# Design review: an antibody Fv against the acyl-CoA thioesterase from Ruminococcus sp.

Target sequence, acyl-CoA thioesterase: MNIIKPYERKVFFYETDKMSIMHHSNYIRIFEETRVDFLRQAGMPFGVIEDSGLMMPVLSVECRYKSPLHFDEQFAVYPLITKFNGVSLCLSYKVISRDSGRLCAEGTSSHCFTDLSLKPVRTKHSHPEIYQIFADYTGVEITD
Starting antibody, heavy and light chains: VH: EVQLVESGGGLVQPGGSLRLSCAASEFTLNILAMSWVRQAPGKGLEWVSVIDYEGDSNYADSVKGRFTISRDSSKNTLYLQMNSLRAEDTAVYYCARLRGILIFAYWGQGTLVTVSS VL: DIQMTQPPSPLFASVGDRVTITCRASQSIKILLAWYQQKPGKAPKLLIYKASTLESGVPSRFSGSGSETEFTLTISSLQPDDFATYYCQQYRTLPLTFGQGTKVEIK

A model of the two together, with the target as the first chain:
């Protein structure tokens, strides 16, 4: 459907440390999974973006850890586009345990748009349909 | 530029069937959802159904079980199969293209369906 | 289902008037509200989305405000081209639902 859902899965065994807690580094990868899933649901799979000659490099990522996720625990990630001006893009992320309802982590990421030579582009003119999808979702909260 | 042209409207008796078509022009990103919206004469707008690029569909309760939305991506054509038609289905039926959010950014000019004895 | 309510039609106004059209949702839709303009015999035209974001090509005399359950479309100075019916539409949940419409007619 066109109503976007949070990204959900279980913690895998190989993602945990010897205390069976999700290793802090894996949250960065989970944020990427969340972005990929969000764009797919929004009708803008990464393959379409790449075929248009557009890249979206990551400039920064931040994660704050609130409560641990354990092996085999179900969790959901709620992305939010907090800023988009056609040149740069910022997201925030909330990681919620489905088992406990606790906020487990919060994060942010920043990105820019470039051509295949990593030269910045203004997507409003060069890729107006891609631009509009990001503009449409700016400030839009994802809910269950 | 998106252009939408509906066809297949007409007069049909109650209990009958009709198939609407909507021809869509191609454009660079042809992955957005499509929808049918109807308007009875002198009345407001009513959403009928939606289909996304993965083929998932949803329907208003008033038409669920009687209408089927589908599309042929090779022909850029949206369909609405309408069965067990009732007088209250009389309306102008608009084909619409959604954006990434569920808003109706592009509209056809509509095709009239009249259900009458 | 989320029901959208608009005040009774018609709304009478003169060219140059400030016109305000309201829309109420039966439950919170956050800011997930769009406004459309429709003239007789024509398809609707998108004016505003996300409650307050103006669609490209729409004149700046149109503005939107509100959140949660109460929303307003404002035309700052009514022009002859603005006599039409205006619909609000929520897109937080399926089924998608419209208000009944508010027709703006010449006084």
């Amino acid at each position: 459907m066109n109503i976007i859902k949070p990204y959900e899965r279980k913690v895998f065994f190989y993602e945990t440390d010897k205390m069976s807690i999700m290793h802090h580094s894996n949250y960065i990868r989970i944020f990427e999974e969340t972005r990929v899933d969000f764009l797919r649901q929004a009708g803008m799979p990464f393959g379409v973006i790449e075929d248009s000659g557009l890249m979206m490099p990551v400039l920064s990522v931040e994660c704050r850890y609130k409560s641990p996720l354990h092996f085999d625990e179900q969790f959901a990630v709620y992305p939010l586009i907090t800023k988009f001006n056609g040149v740069s893009l910022c997201l925030s992320y909330k990681v919620i345990s489905r088992d406990s309802g606790r906020l487990c982590a919060e994060g942010t990421s920043s990105h820019c748009f470039t051509d295949l030579s990593l030269k910045p582009v203004r997507t409003k003119h060069s890729h107006p349909e891609i631009y509009q999808i990001f503009a449409d979702y700016t400030g839009v909260e994802i809910t269950d | 530029e998106v252009q939408l042209v509906e066809s297949g409207g007409g007069l049909v008796q109650p209990g009958g069937s009709l198939r609407l078509s909507c021809a869509a022009s191609e454009f660079t990103l042809n992955i957005l959802a499509m929808s049918w919206v109807r308007q009875a004469p002198g009345k407001g707008l009513e959403w009928v159904s939606v289909i996304d690029y993965e083929g998932d569909s949803n329907y208003a309760d008033s038409v669920k079980g009687r209408f089927t939305i589908s599309r042929d991506s090779s022909k850029n054509t949206l369909y609405l199969q309408m069965n067990s038609l009732r007088a209250e289905d009389t309306a102008v039926y608009y084909c619409a293209r959604l954006r990434g959010i569920l808003i109706f950014a592009y509209w056809g000019q509509g095709t009239l369906v009249t259900v009458s004895s | 289902d989320i029901q959208m309510t608009q005040p009774p039609s018609p709304l009478f106004a003169s060219v140059g008037d400030r016109v305000t059209i309201t829309c109420r949702a039966s439950q919170s839709i956050k800011i997930l509200l769009a406004w459309y303009q429709q003239k007789p015999g024509k398809a609707p035209k998108l004016l505003i989305y996300k409650a307050s974001t103006l669609e490209s090509g729409v004149p700046s005399r149109f503005s939107g405000s509100g959140s949660e359950t109460e929303f307003t479309l404002t035309i700052s100075s009514l022009q002859p081209d603005d006599f039409a019916t205006y619909y609000c539409q929520q897109y937080r949940t399926l089924p998608l639902t419209f208000g009944q419409g508010t027709k703006v007619e010449i006084k």

Residues are numbered sequentially along each chain shown. Structures and outcomes here are computed, not measured: each binding call rests on how a predicted interface scores.

The target site combines helix and loop. The helices supply R40, A42, V48 and the stretch from E129 to Y137; the loops supply the N-terminal M1, N2 and I3, the G43 to P45 turn, and T138 to D144. Acidic residues (E129, D136, E141, D144) sit among greasy ones (M1, I3, P45, V140), so both charge and hydrophobic contact matter.

In the starting model, heavy-chain R99 forms a salt bridge with target D136, and heavy-chain E54 forms one with target R40. Light-chain Y49 and K50 cover the D136 end, while heavy-chain CDR-H1 lies against E129 and G43. This design is the first template.

## 1. Heavy-chain N58S, light-chain K50N + L94P

Against the target, this mutant is predicted to perform worse than the template, which stays. In CDR-L2, K50 hydrogen-bonds to the backbone of target A135 and T138 and lies against D136 and V140. N50 keeps only a hydrogen bond to the D136 backbone, perhaps because asparagine is shorter and uncharged. P94 still meets M1 and I3, and residue 58 grazes M1 either way. The three changes came together, so the blame cannot be assigned.

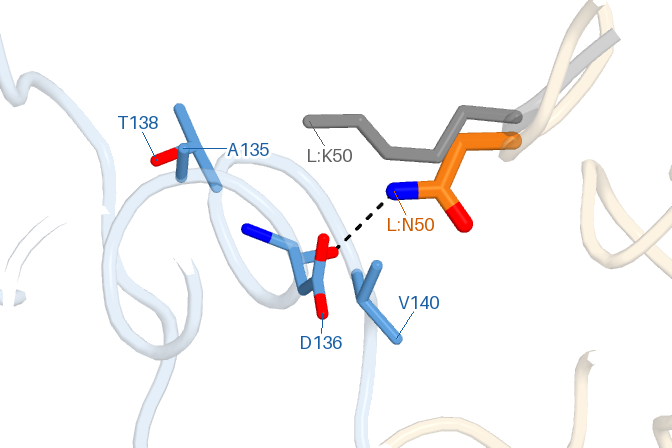
Light-chain K50N, with target residues A135, D136, T138 and V140; the old side chain is gray, the new one orange and the target blue. Throughout, dashed lines are the polar contacts of just the one model drawn; the description keeps to bonds found in a majority of the models.

## 2. Light-chain Y49R

Y49R is expected to lower affinity for the target by a wide margin, so the template stands. Y49, a framework residue beside CDR-L2, hydrogen-bonds to target Q132 and rests on D136. With R49 the model finds no reliable placement, leaving no new contacts to compare. Arginine's positive charge might seem suited to D136, but it probably cannot replace the aromatic ring.

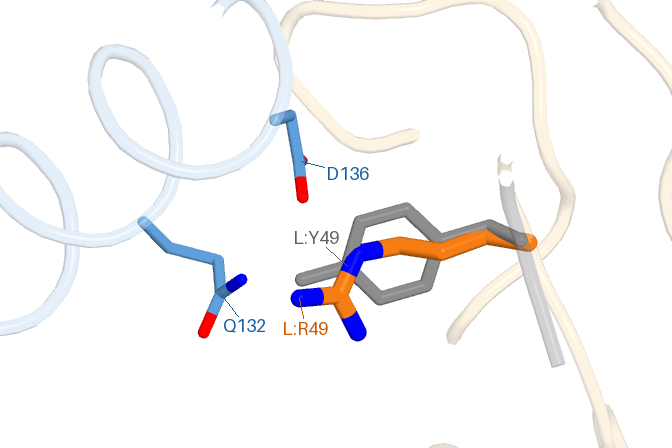
Light-chain Y49R, with target residues Q132 and D136.

## 3. Heavy-chain D56F + N58W, light-chain K50Q

Per the model, this trio probably lowers affinity for the target severely, and the template is kept. D56 and N58, both in CDR-H2, only graze target M1, whereas K50 makes the A135 and T138 hydrogen bonds described above. No trustworthy pose emerges for the mutant. Two bulky aromatics at the edge of the site may be hard to accommodate, but losing the lysine charge is an equally open explanation.

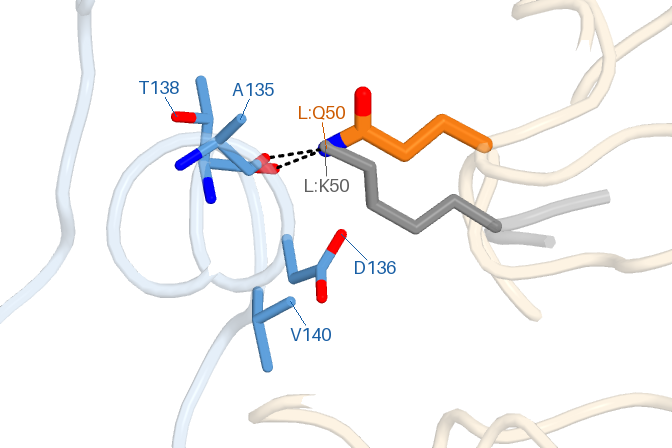
Light-chain K50Q, with target residues A135, D136, T138 and V140.

## 4. Heavy-chain D52Q

Against the target, the D52Q mutant is predicted to perform on par with the template, which is retained. D52, in CDR-H2, hydrogen-bonds to the backbone of target M1 and lies against that residue. Q52 makes no steady contact. Elsewhere, heavy-chain L32 gains contact with G43, while light-chain L94 loses I3. The D52 contact therefore seems to contribute little by itself.

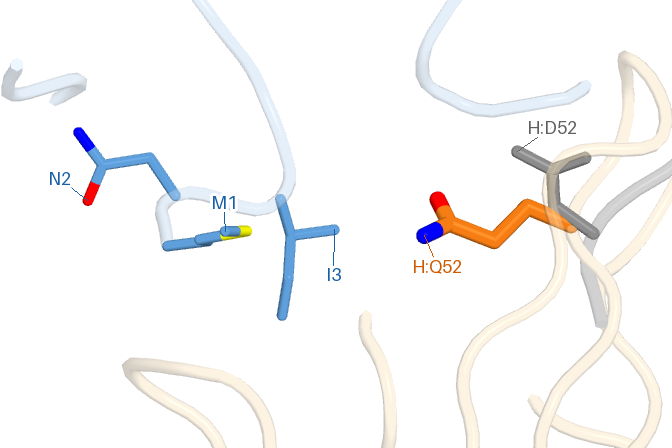
Heavy-chain D52Q, with target residues M1, N2 and I3.

## 5. Heavy-chain G100A, light-chain I31T + L94R

This combination is expected to lower affinity for the target by a large amount, and the template remains. G100, in CDR-H3, makes a backbone hydrogen bond to target Y137. Light-chain I31 only brushes G139, and L94 sits against M1 and I3. The mutant has no dependable pose, so its contacts explain nothing directly. One possibility is that alanine's extra methyl crowds a spot where the loop runs close to the target, though L94R could also be responsible.

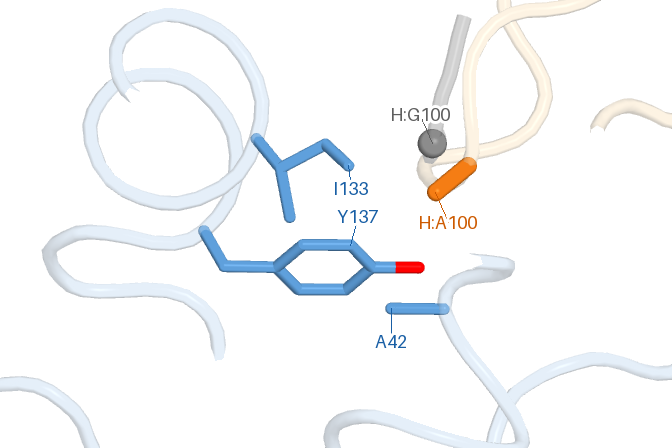
Heavy-chain G100A, with target residues A42, I133 and Y137.

## 6. Heavy-chain L29V + R99G

Per the model, L29V + R99G probably lowers affinity for the target sharply; the template does not change. L29, in CDR-H1, touches M44, E129 and I130 and makes a backbone hydrogen bond to E129. R99, in CDR-H3, pairs with D136 and lies on Q132. The mutant's placement is unreliable. Glycine has no side chain to pair with D136, a likely part of the loss, but the L29V share is unknown.

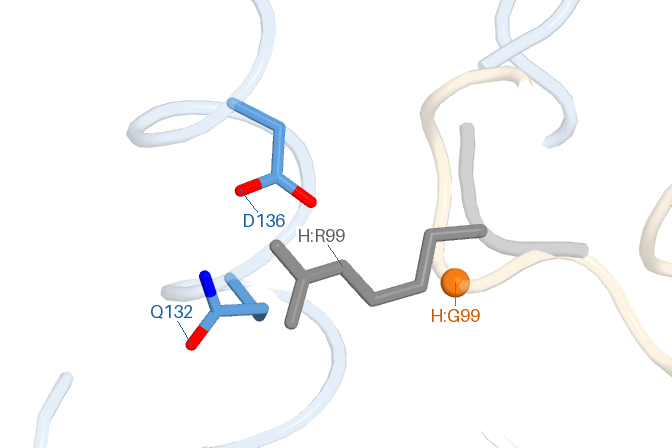
Heavy-chain R99G, with target residues Q132 and D136.

## 7. Heavy-chain I31T, light-chain Y91F + L94Y

Against the target, this mutant is predicted to perform better than the template and becomes the new one. In CDR-H1, I31 touches G43; T31 hydrogen-bonds to the G43 backbone and also reaches P45. Y94 keeps contact with I3 but not M1, and residue 91 has no steady contact before or after. Heavy-chain R97 gains a salt bridge with E129, L32 reaches I133, and light-chain K50 adds a hydrogen bond to the D136 backbone. Threonine's hydroxyl plausibly helps beside the exposed G43 backbone, but the gain belongs to the group.

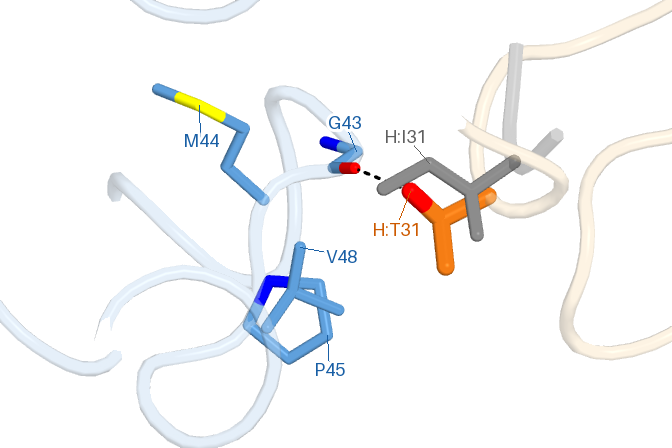
Heavy-chain I31T, with target residues G43, M44, P45 and V48.

## 8. Heavy-chain L32F + N58L, light-chain Y49V

This trio is expected to lower affinity for the target heavily, so the template holds. The whole pose shifts. V49 loses the hydrogen bond to Q132 and only grazes D136; F32 gives up I133 and just brushes E129. L58 does gain contact with M1, and heavy-chain L102 with Y137, but L29 loses E129 and T31 loses its G43 hydrogen bond. Valine has neither a hydroxyl nor a ring, which may be one cause among several.

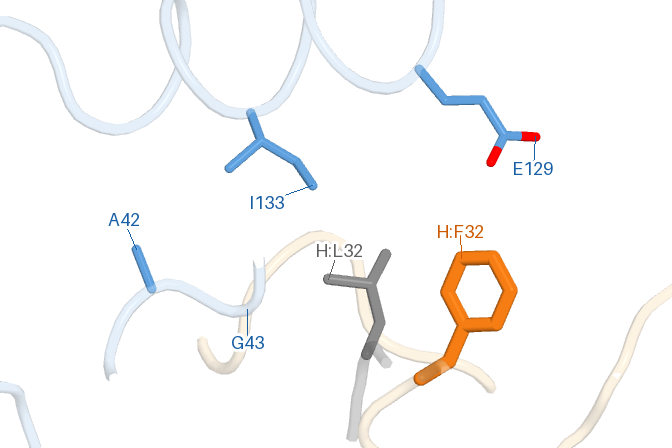
Heavy-chain L32F, with target residues A42, G43, E129 and I133.

## 9. Heavy-chain I101L

Per the model, I101L probably boosts affinity for the target, and it enters the template. Position 101, in CDR-H3, touches D136 and Y137 with either side chain. Light-chain Y49 gains a hydrogen bond to D136, while light-chain L32 loses V140. Isoleucine and leucine are equally greasy and differ only in branching, so a subtle difference in fit is the likeliest reason. As the only change, I101L earns the credit.

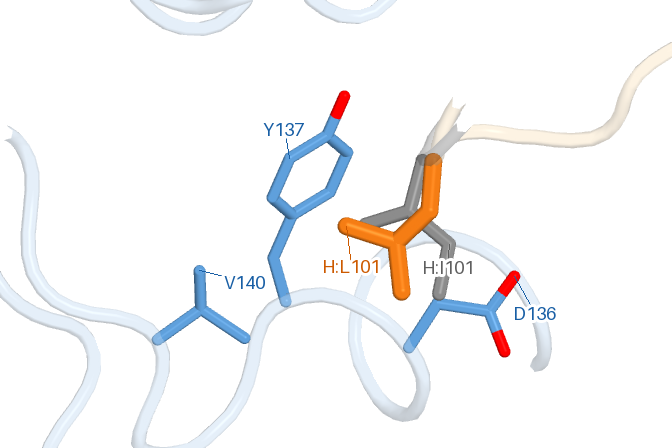
Heavy-chain I101L, with target residues D136, Y137 and V140.

## 10. Heavy-chain T31I

Against the target, the T31I mutant is predicted to perform worse than the template, which is kept. I31 touches G43, P45 and V48, more greasy contact than T31 has, but the hydrogen bond to the G43 backbone disappears. Heavy-chain E54 also loses its packing against R40. The extra hydrophobic contact apparently does not repay the lost polar one. This single change isolates position 31 and favors threonine there.

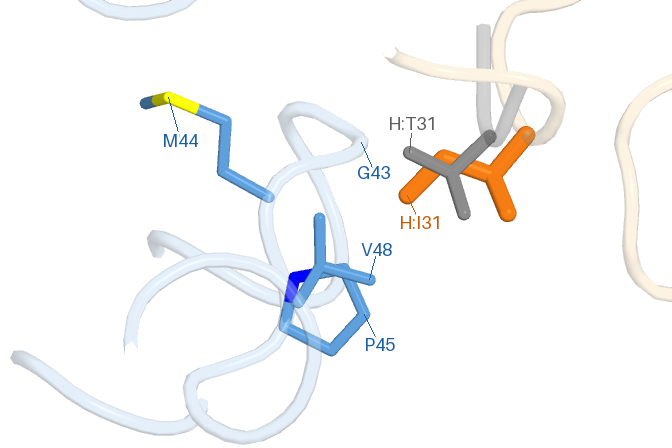
Heavy-chain T31I, with target residues G43, M44, P45 and V48.

## 11. Heavy-chain L102P, light-chain T93E

L102P + T93E is expected to raise affinity for the target, and the pair joins the template. In CDR-H3, P102 touches N2 and I3 just as L102 does. Residue 93, in CDR-L3, only skims I3 in both forms. The one gain is heavy-chain V50 against M1. Proline's rigidity may steady the loop, but the contacts barely explain the result, and the two changes are not separated.

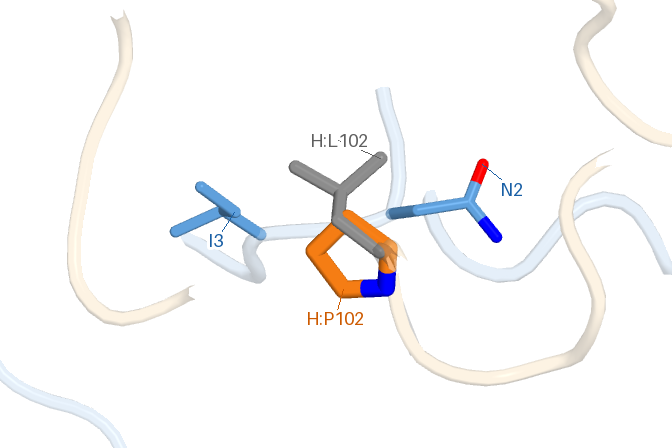
Heavy-chain L102P, with target residues N2 and I3.

## 12. Heavy-chain T31S + Y53D

Per the model, T31S + Y53D probably lowers affinity for the target, leaving the template in place. S31 keeps the G43 hydrogen bond but loses P45. Y53, in CDR-H2, hydrogen-bonds to the R40 backbone and covers G43 and P45; D53 has no steady contact. E54 loses its packing on R40, and P102 its contact with I3. Aspartate is small and has no ring, so it probably cannot cover this surface, though T31S may contribute.

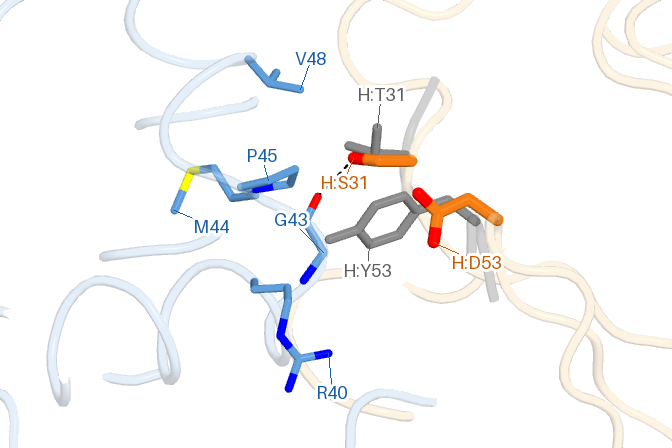
Heavy-chain T31S and Y53D, with target residues R40, G43, M44, P45 and V48.

## 13. Heavy-chain G100A + L101R

Against the target, this mutant is predicted to perform far worse than the template, which stays. G100 makes backbone hydrogen bonds to N2 and Y137. A100 loses both, though it now touches I133, D136 and Y137. R101 makes a backbone hydrogen bond to Y137 but no longer packs on D136, while R99 does. Added bulk at position 100 may push the loop out of register; L101R could share the blame.

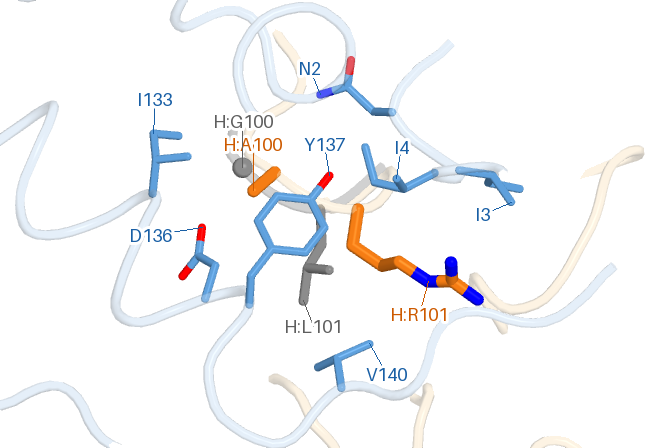
Heavy-chain G100A and L101R, with target residues N2, I3, I4, I133, D136, Y137 and V140.

## 14. Heavy-chain T31R + V50S + L101Y

This trio is expected to lower affinity for the target greatly, and the template is unchanged. R31 loses G43 and P45, and S50 loses M1. Y101 keeps D136 and Y137 and adds V140, while D52 regains its hydrogen bond to the M1 backbone. Against that, T28 loses its backbone hydrogen bond to E129, L32 loses I133 and Y53 loses P45. Arginine is probably too large and charged for the small turn at G43, but the three effects are not separated.

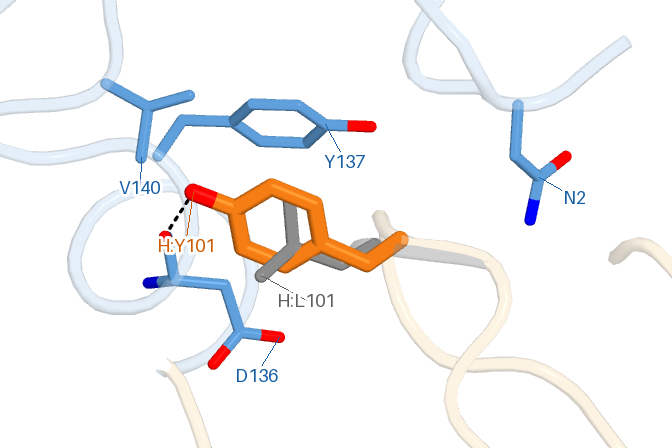
Heavy-chain L101Y, with target residues N2, D136, Y137 and V140.

## The best design

The overall best is the template set by L102P + T93E. It carries heavy-chain I31T, I101L and L102P with light-chain Y91F, T93E and L94Y, and is predicted to bind far better than the start.

Final antibody, heavy and light chains: VH: EVQLVESGGGLVQPGGSLRLSCAASEFTLNTLAMSWVRQAPGKGLEWVSVIDYEGDSNYADSVKGRFTISRDSSKNTLYLQMNSLRAEDTAVYYCARLRGLPIFAYWGQGTLVTVSS VL: DIQMTQPPSPLFASVGDRVTITCRASQSIKILLAWYQQKPGKAPKLLIYKASTLESGVPSRFSGSGSETEFTLTISSLQPDDFATYYCQQFREYPLTFGQGTKVEIK

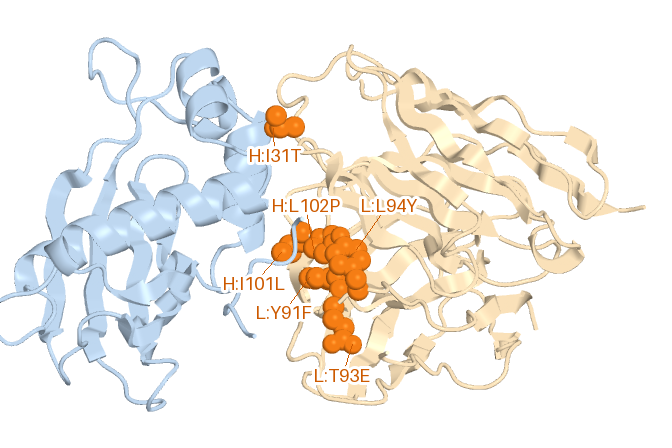
The whole final complex, with the target pale blue, the binder pale orange and the side chains that differ from the start shown as orange spheres.

## What this target wants from a binder

The predictions favor a small polar residue at heavy-chain 31, where threonine meets the G43 backbone and P45; isoleucine alone is worse, and arginine appears only in a failing group. They favor leucine at heavy-chain 101 over isoleucine, with arginine and tyrosine seen only in losing combinations.

Keep glycine at heavy-chain 100: both mutants with alanine there fare far worse, though never as a single change. Keep R99 for D136, E54 for R40 and R97 for E129, matching charge with opposite charge. Y53 appears valuable as a broad aromatic over G43 and P45.

On the light chain, keep tyrosine at 49, since arginine alone is very damaging. Lysine at 50 looks preferable to asparagine or glutamine, though both were tested only alongside other changes. Tyrosine at 94 and proline at heavy-chain 102 belong to improving groups, without individual proof. Heavy-chain 52 tolerates glutamine, so it is a reasonable place to explore.